# Substitutions in a minibinder against glycine cleavage system H protein

The target is the glycine cleavage system H protein from a Gammaproteobacteria bacterium.

Target sequence: MSAVKFTKDHEWILMQDDGIGVIGITDYAQDQLGELVYVELPEIDKELSGGSDAVVIESVKAAGEVKAPVSGTVVAVNEALADEPEKVNNDPMGDGWFIKMRITDTSELDDLMDEDAYKEYTDDL

Starting binder: SKEAERLIRRIRRLYEKFKNKELKRQLVKLLKLVPKYKHKGEEIPEKEFERKLRRLMREFRRAAEKNKDEDPDVDIDQ

A model of the two together, with the target as the first chain:
Amino acid sequence: MSAVKFTKDHEWILMQDDGIGVIGITDYAQDQLGELVYVELPEIDKELSGGSDAVVIESVKAAGEVKAPVSGTVVAVNEALADEPEKVNNDPMGDGWFIKMRITDTSELDDLMDEDAYKEYTDDL
Amino acid sequence: SKEAERLIRRIRRLYEKFKNKELKRQLVKLLKLVPKYKHKGEEIPEKEFERKLRRLMREFRRAAEKNKDEDPDVDIDQ
């Protein structure tokens, strides 16, 4: 059974079947950013290294990037975000997902935080 | 482009400054338009961008005039 994993940059990844991970940002992250106004999604089949920039975002407060939590290949993007970036603010762990990736090396997930570790991390911020 | 970046920073400062919901909504419309030009300007006809920008600026100025008692004299081009 898969559990959600988190990065220090407030990305989440949830593994589905067949080695595919769904990726987004946390409620903490969307709250810090404010209302999103621009999302630039990567092309399908783009290869990403863990920690590299995957998505370009702009909010009412700032410009930013969503990084790939682990290495893999983009297999899907949430096209709705191009027209409705506020879906990220409204449902960051559900309808507000950004990309899906086929994960190259699942051992990289072991370096990420689980929910309890992430909660402790954000409590100290 | 540096011009788009400067405009985005100005719009963000206005968004932070104003409390009025109608003005904030108009500023969000501008923030949805201008980053497209910043990131994908070569794919967007300049004439189309300028037309949309002028329309949204006009809408913002009308909203600002209707609410001028809250926020006096605003110039988002500076």

Every structure and binding effect described here is predicted by computation rather than measured.

## Around the target's Ser59–Ala62 stretch

Mutant 1. With the starting binder as the reference, what does R12K in helix 1 do?

Result: Predicted affinity falls steeply. Binder Arg12 forms a salt bridge with target Glu58, hydrogen-bonds to the backbone of Ser59 and Ala62, and lies against Val60, Lys61 and Ala62. With lysine, the complex cannot be modelled reliably. Charge is preserved, so arginine's broad, hydrogen-bonding guanidinium group probably matters.

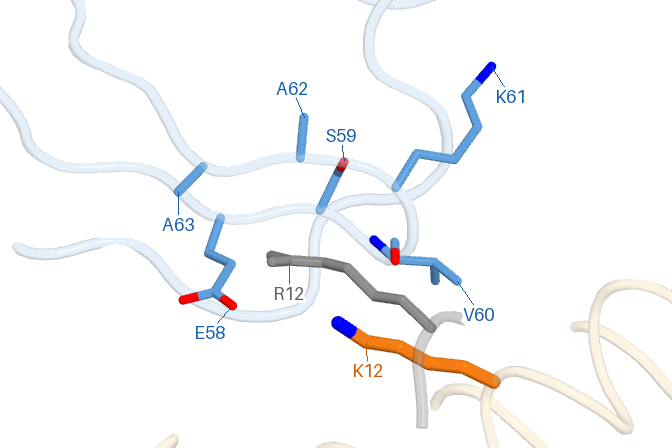
R12K near target Glu58 through Ala63, with the old side chain gray, the new one orange and target residues blue. Each close-up shows one of several predicted models, with close polar atoms joined by dashes; the description keeps to bonds found in a majority of the models.

Mutant 2. How does R12D/Y15V/L31M fare?

Result: It ranks far worse and has no dependable placement. In the reference, binder Tyr15 and Leu31 both touch target Val60. Shrinking the tyrosine may uncover it, and binder Asp12 may repel target Glu58, but the effects cannot be separated.

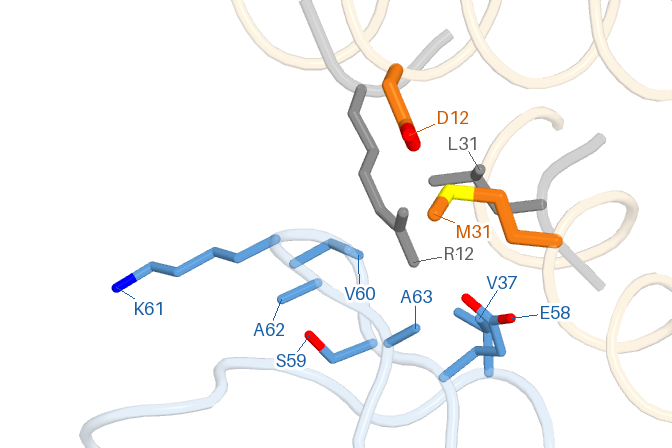
R12D and L31M laid onto the reference pose, near target Val37, Glu58 and Val60.

Mutant 3. What about L31H in helix 2?

Result: The mutant is predicted to bind much more weakly, and its position becomes uncertain. Binder Leu31 rests against target Val37 and Val60, a nonpolar patch that probably suits a polar histidine ring poorly.

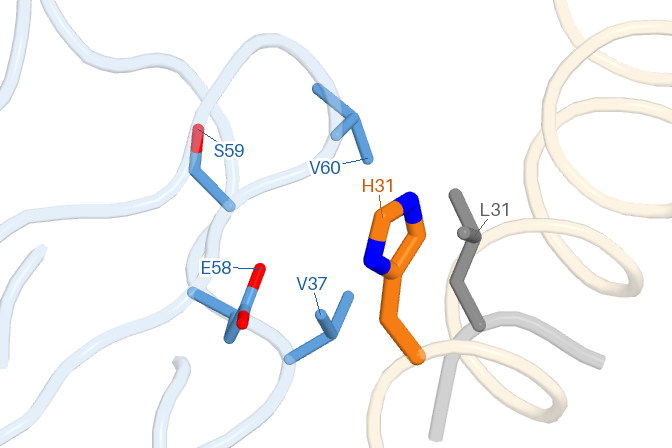
L31H laid onto the reference pose, near target Val37 and Val60.

## Along helix 2

Mutant 4. What follows from P35N?

Result: Predicted affinity is about the same. Binder Asn35 meets target Tyr38 and Glu58 as proline does, suggesting that the ring is dispensable. Nearby, binder His39 settles against target Glu58, while binder Lys36 and Lys40 lose contacts. The reference stays.

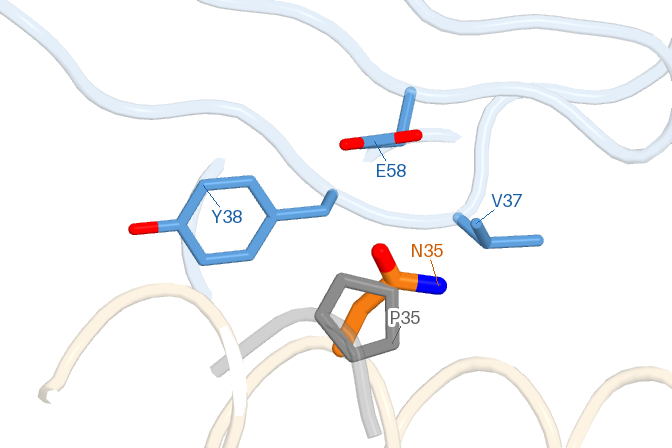
P35N beside target Val37, Tyr38 and Glu58.

Mutant 5. How does K38R compare?

Result: It is predicted to impair binding greatly. Both lysine and arginine at binder position 38 form a salt bridge with target Glu58, so the contacts do not explain the loss.

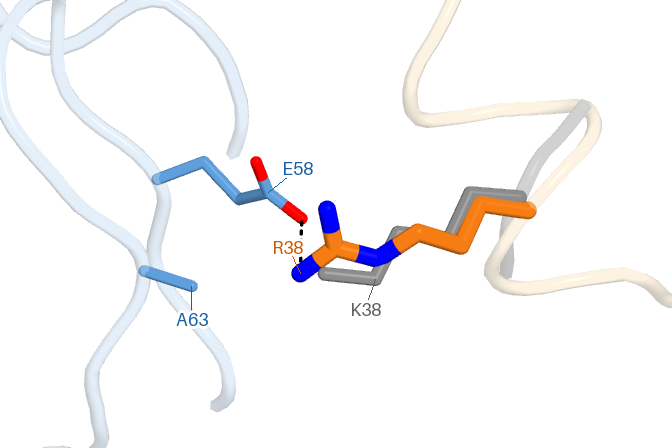
K38R beside target Glu58 and Ala63.

Mutant 6. What does V28R do?

Result: Predicted affinity falls sharply. Binder Val28 touches target Glu35; arginine keeps that contact, adds a salt bridge to it and reaches target Val60. Confining a long, charged side chain and stripping away its water may cost more than these additions return.

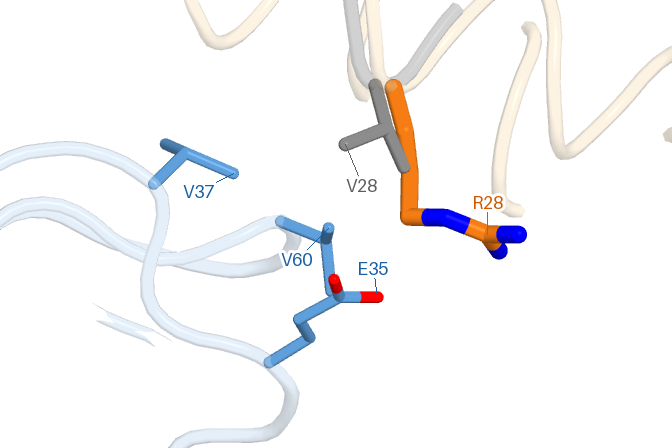
V28R beside target Glu35, Val37 and Val60.

Mutant 7. Where does K32V rank?

Result: It ranks worse. Binder Lys32 leans on target Val37 and pairs its charge with target Glu86. Valine keeps only the nonpolar contact, which suggests that the salt bridge contributes.

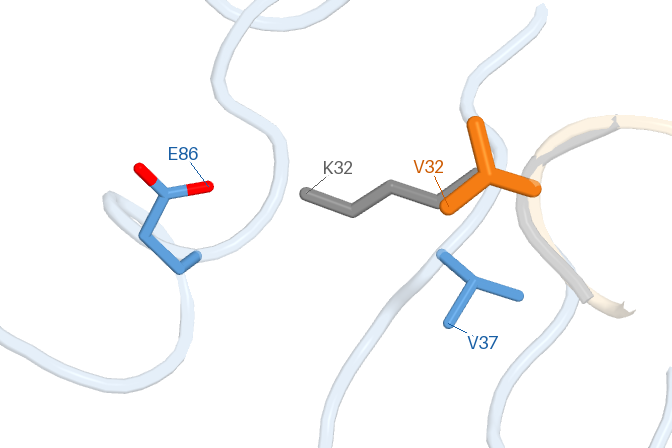
K32V beside target Val37 and Glu86.

Mutant 8. What happens with K36W?

Result: This mutant is predicted to bind more weakly. Binder Trp36 touches target Tyr38 just as lysine does. The large ring finds no new partner, and the contacts show no clear cause for the decline.

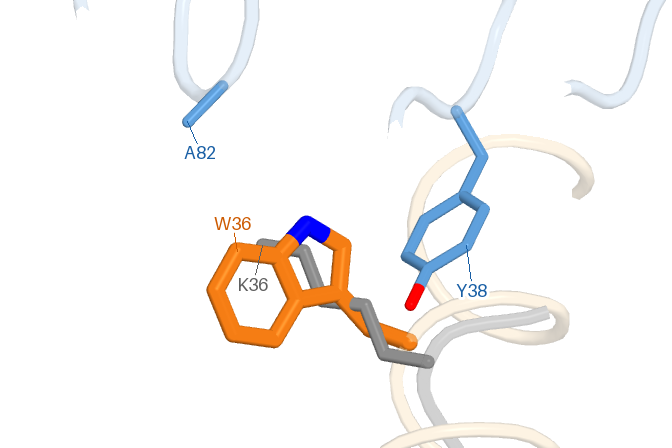
K36W beside target Tyr38 and Ala82.

Mutant 9. How does H39R fare?

Result: It ranks far worse, with no trustworthy bound arrangement. Binder His39 sits against target Tyr38 and hydrogen-bonds to target Glu58. Arginine's charge would complement the glutamate, but its length may not fit where the compact ring does.

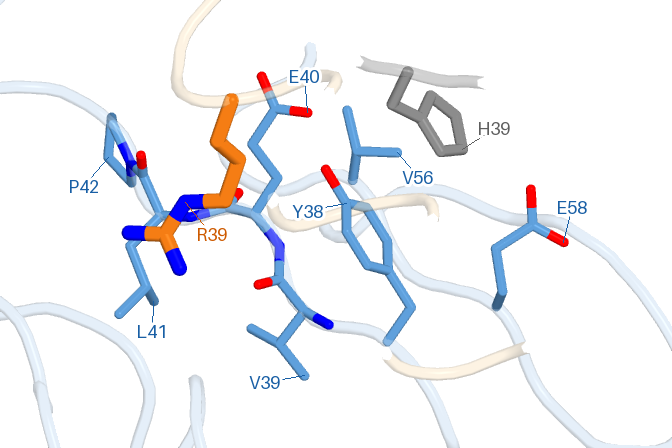
H39R laid onto the reference pose, near target Tyr38, Val56 and Glu58.

## The rim of the interface and the binder's tail

Mutant 10. What does K68G, in the binder's C-terminal loop, do?

Result: Predicted affinity rises, and this mutant becomes the reference. Neither residue keeps contact with the target. Binder His39 now lies against target Val56 and Glu58, while binder Lys36 leaves target Tyr38. The benefit is presumably indirect, perhaps through glycine's backbone freedom.

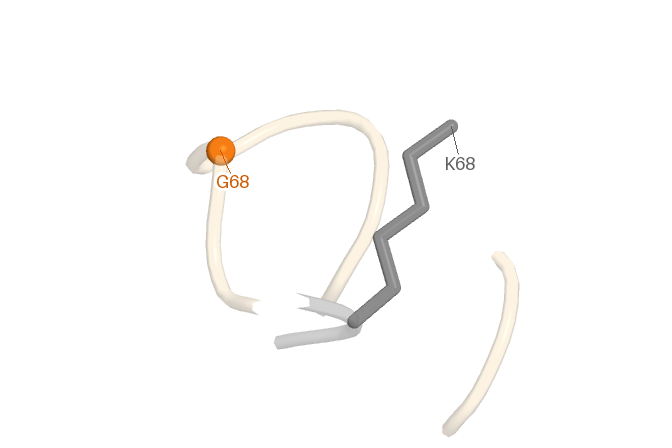
K68G with the old binder laid onto the new pose and no target residue close enough to draw.

Mutant 11. What is the effect of K40R?

Result: The ranking hardly moves, and the reference stays. Either side chain at this helix 2 position only grazes target Tyr38 and Glu40, so little seems to depend on it.

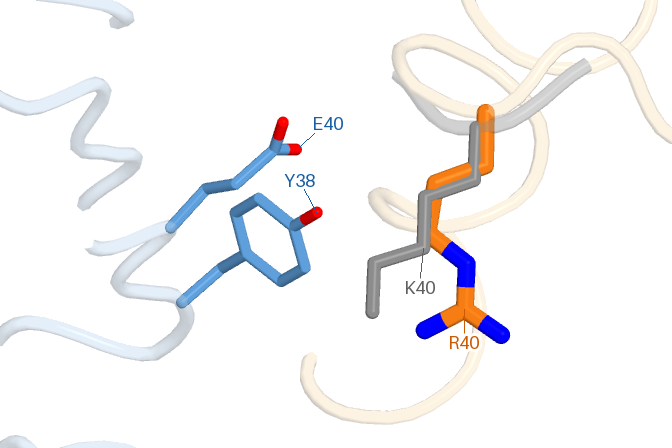
K40R near target Tyr38 and Glu40.

Mutant 12. What about I76L?

Result: Predicted binding is essentially unchanged, and the substitution is not kept. It swaps similar nonpolar side chains at a binder loop position with no lasting target contact.

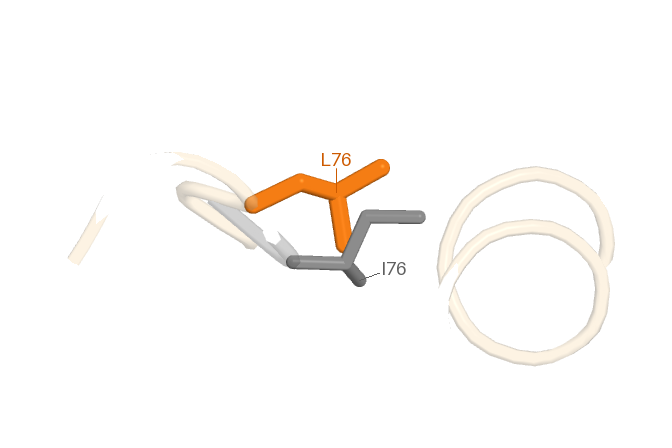
I76L, with no target residue within drawing distance.

Mutant 13. How does E16D/P35V/K40R compare?

Result: It is predicted to bind more tightly, and all three substitutions enter the reference. Binder Val35 keeps proline's contacts with target Tyr38 and Glu58, while binder Asp16 and Arg40 make no persistent ones. Binder Lys36 regains target Tyr38, and binder His39 loses target Val56. Valine may help by giving helix 2 a backbone NH that proline lacks. K40R alone is neutral, but neither other substitution is isolated.

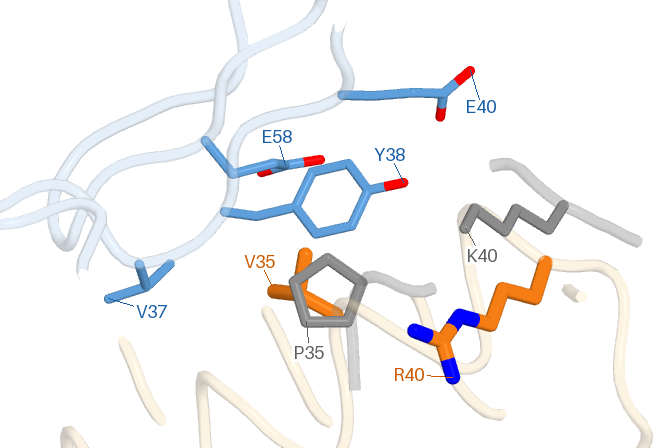
P35V and K40R near target Val37, Tyr38, Glu40 and Glu58.

Mutant 14. What follows from D69I?

Result: It is predicted to improve binding and is carried into the reference. This binder loop position has no stable target contact before or after. Elsewhere, binder Lys36 and His39 lose packing against target Tyr38 and Glu58, respectively. Removing a negative charge might suit this acidic target, but the contacts leave the gain unexplained.

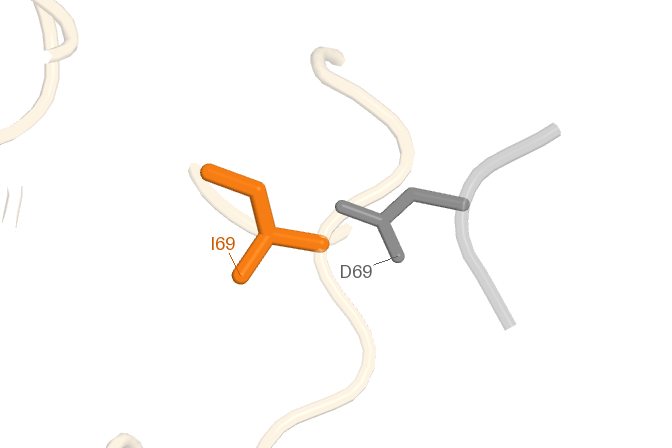
D69I with the old binder laid onto the new pose and no target residue near enough to show.

## Across the binding face of helices 1 and 2

Mutant 15. Where does V28K/K32R/V35N rank?

Result: It ranks far worse. Binder Lys28 forms a salt bridge with target Glu35 and touches Val37 and Val60. Binder Arg32 keeps target Val37 and reaches Pro85 but lacks the Glu86 bridge, while binder Asn35 retains valine's partners. The pattern echoes V28R and K32V, though no single substitution can be blamed.

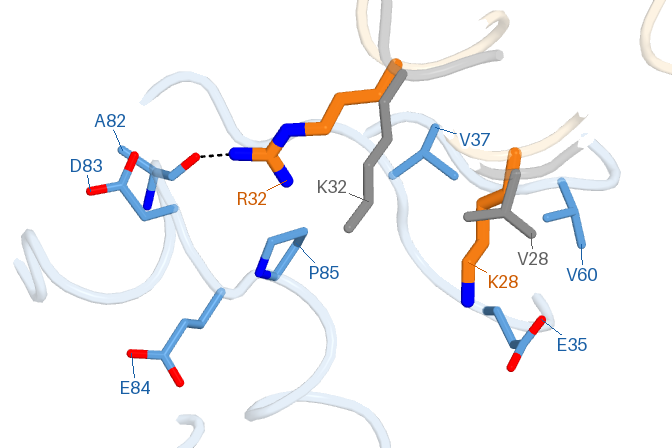
K32R and V28K near target Glu35, Val37, Val60 and Pro85.

Mutant 16. What does K32N do?

Result: Predicted affinity falls a long way. Binder Asn32 hydrogen-bonds to the backbone of target Val37, giving up lysine's packing there and its bridge to target Glu86. Binder Lys36 and His39 recover some packing, apparently too little to compensate. As with K32V, reach and charge seem important.

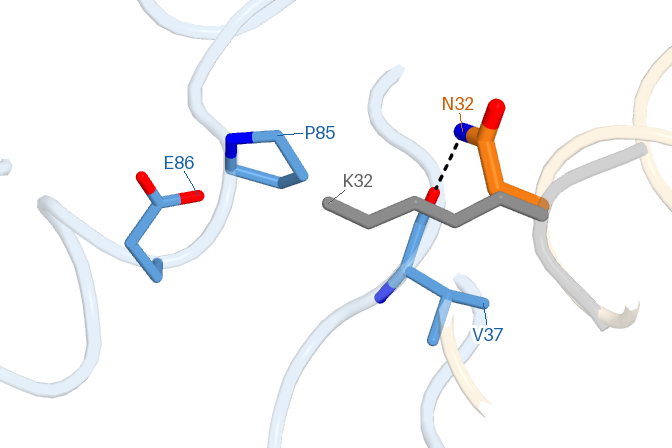
K32N beside target Val37, Pro85 and Glu86.

Mutant 17. What happens with R12A?

Result: The mutant is predicted to bind far more weakly. Binder Ala12 merely brushes target Val60, and arginine's salt bridge and backbone hydrogen bonds vanish. Binder Tyr15 gains a hydrogen bond to target Glu35, and binder Lys32 touches target Pro85, but these appear poor replacements.

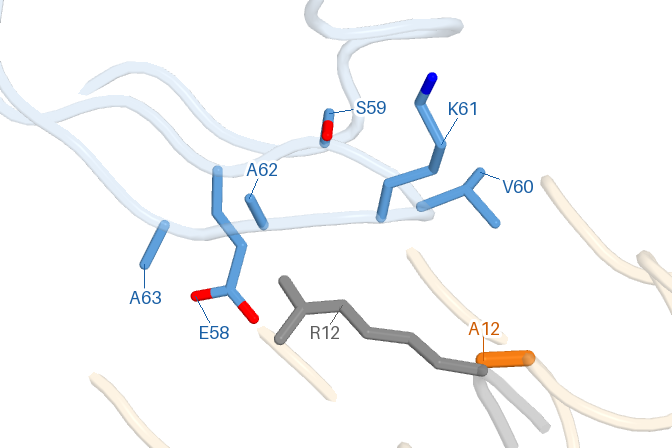
R12A near target Glu58 through Ala63.

Mutant 18. How does R12E fare?

Result: It is predicted to impair binding severely. Binder Glu12 only skims target Ser59 and Val60, and binder Val35 loses target Glu58. Binder Lys36 gains a salt bridge to target Asp83, and binder Lys32 reaches target Pro85. Charge repulsion may contribute, but lysine and alanine also fare badly here, pointing to the loss of arginine's network.

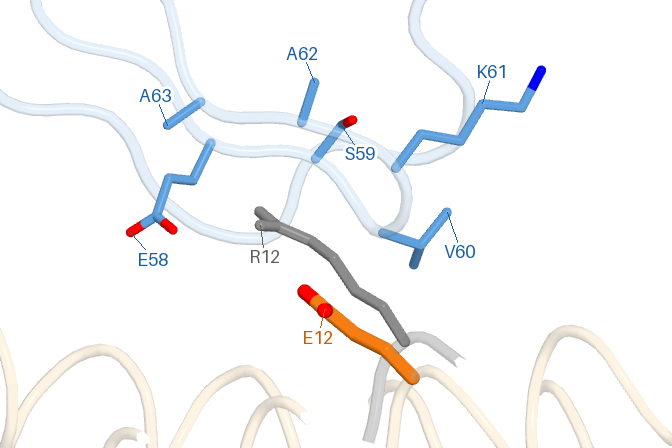
R12E near target Glu58 through Ala63.

Mutant 19. What is the effect of D16E/K29E/V35P?

Result: It ranks far worse. Binder Pro35 still meets target Tyr38 and Glu58, binder positions 16 and 29 have no consistent partners, and binder Lys36 regains target Tyr38, so the contacts offer no explanation. Undoing two substitutions from mutant 13 could matter, as could the added negative charge of K29E.

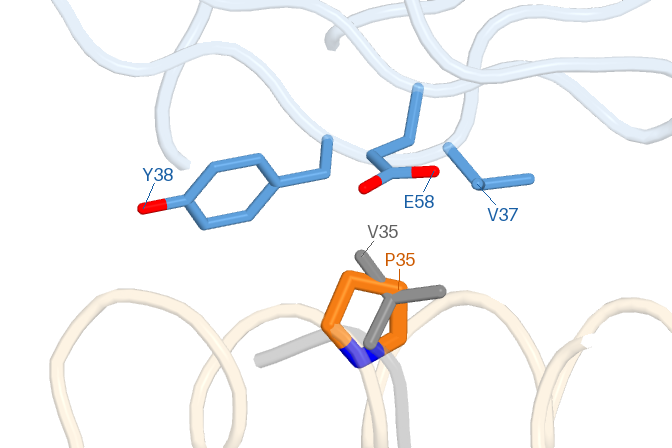
V35P beside target Val37, Tyr38 and Glu58.

## The whole interface

The best design is mutant 14, which carries E16D/P35V/K40R/K68G/D69I. It ranks far better than the start, and its interface is modelled with confidence.

Final binder: SKEAERLIRRIRRLYDKFKNKELKRQLVKLLKLVVKYKHRGEEIPEKEFERKLRRLMREFRRAAEKNGIEDPDVDIDQ

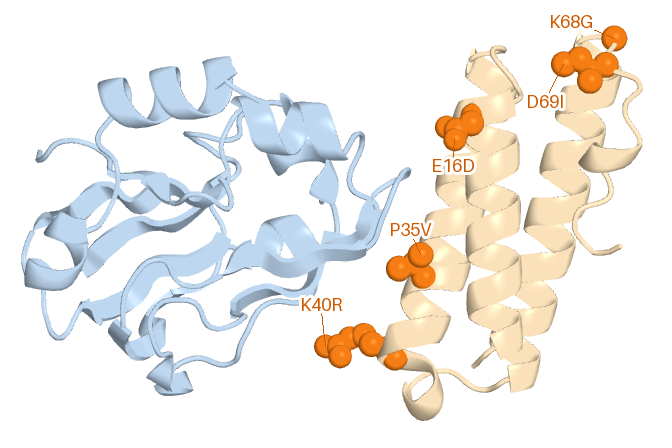
The final complex, with the target pale blue, the binder pale orange and side chains that differ from the start as orange spheres.

The predictions favor a binder that surrounds target Glu58 with Arg12, Lys38 and His39, with the arginine also bonding to the target backbone. They favor nonpolar contact with target Val37 and Val60, supplied by binder Leu31 with Tyr15 alongside. Binder position 28 does better with compact valine than with arginine, and position 32 with a lysine that reaches target Glu86.

Binder position 35 allows some variety, with valine in the best design, and position 40 accepts lysine or arginine. The gains traceable to single substitutions lie in the tail, away from the interface.

The predictions argue against replacing binder Arg12, Lys38 or His39 even with another basic residue, and against a polar ring at binder position 31, a long charged side chain at 28, a short one at 32 or tryptophan at 36.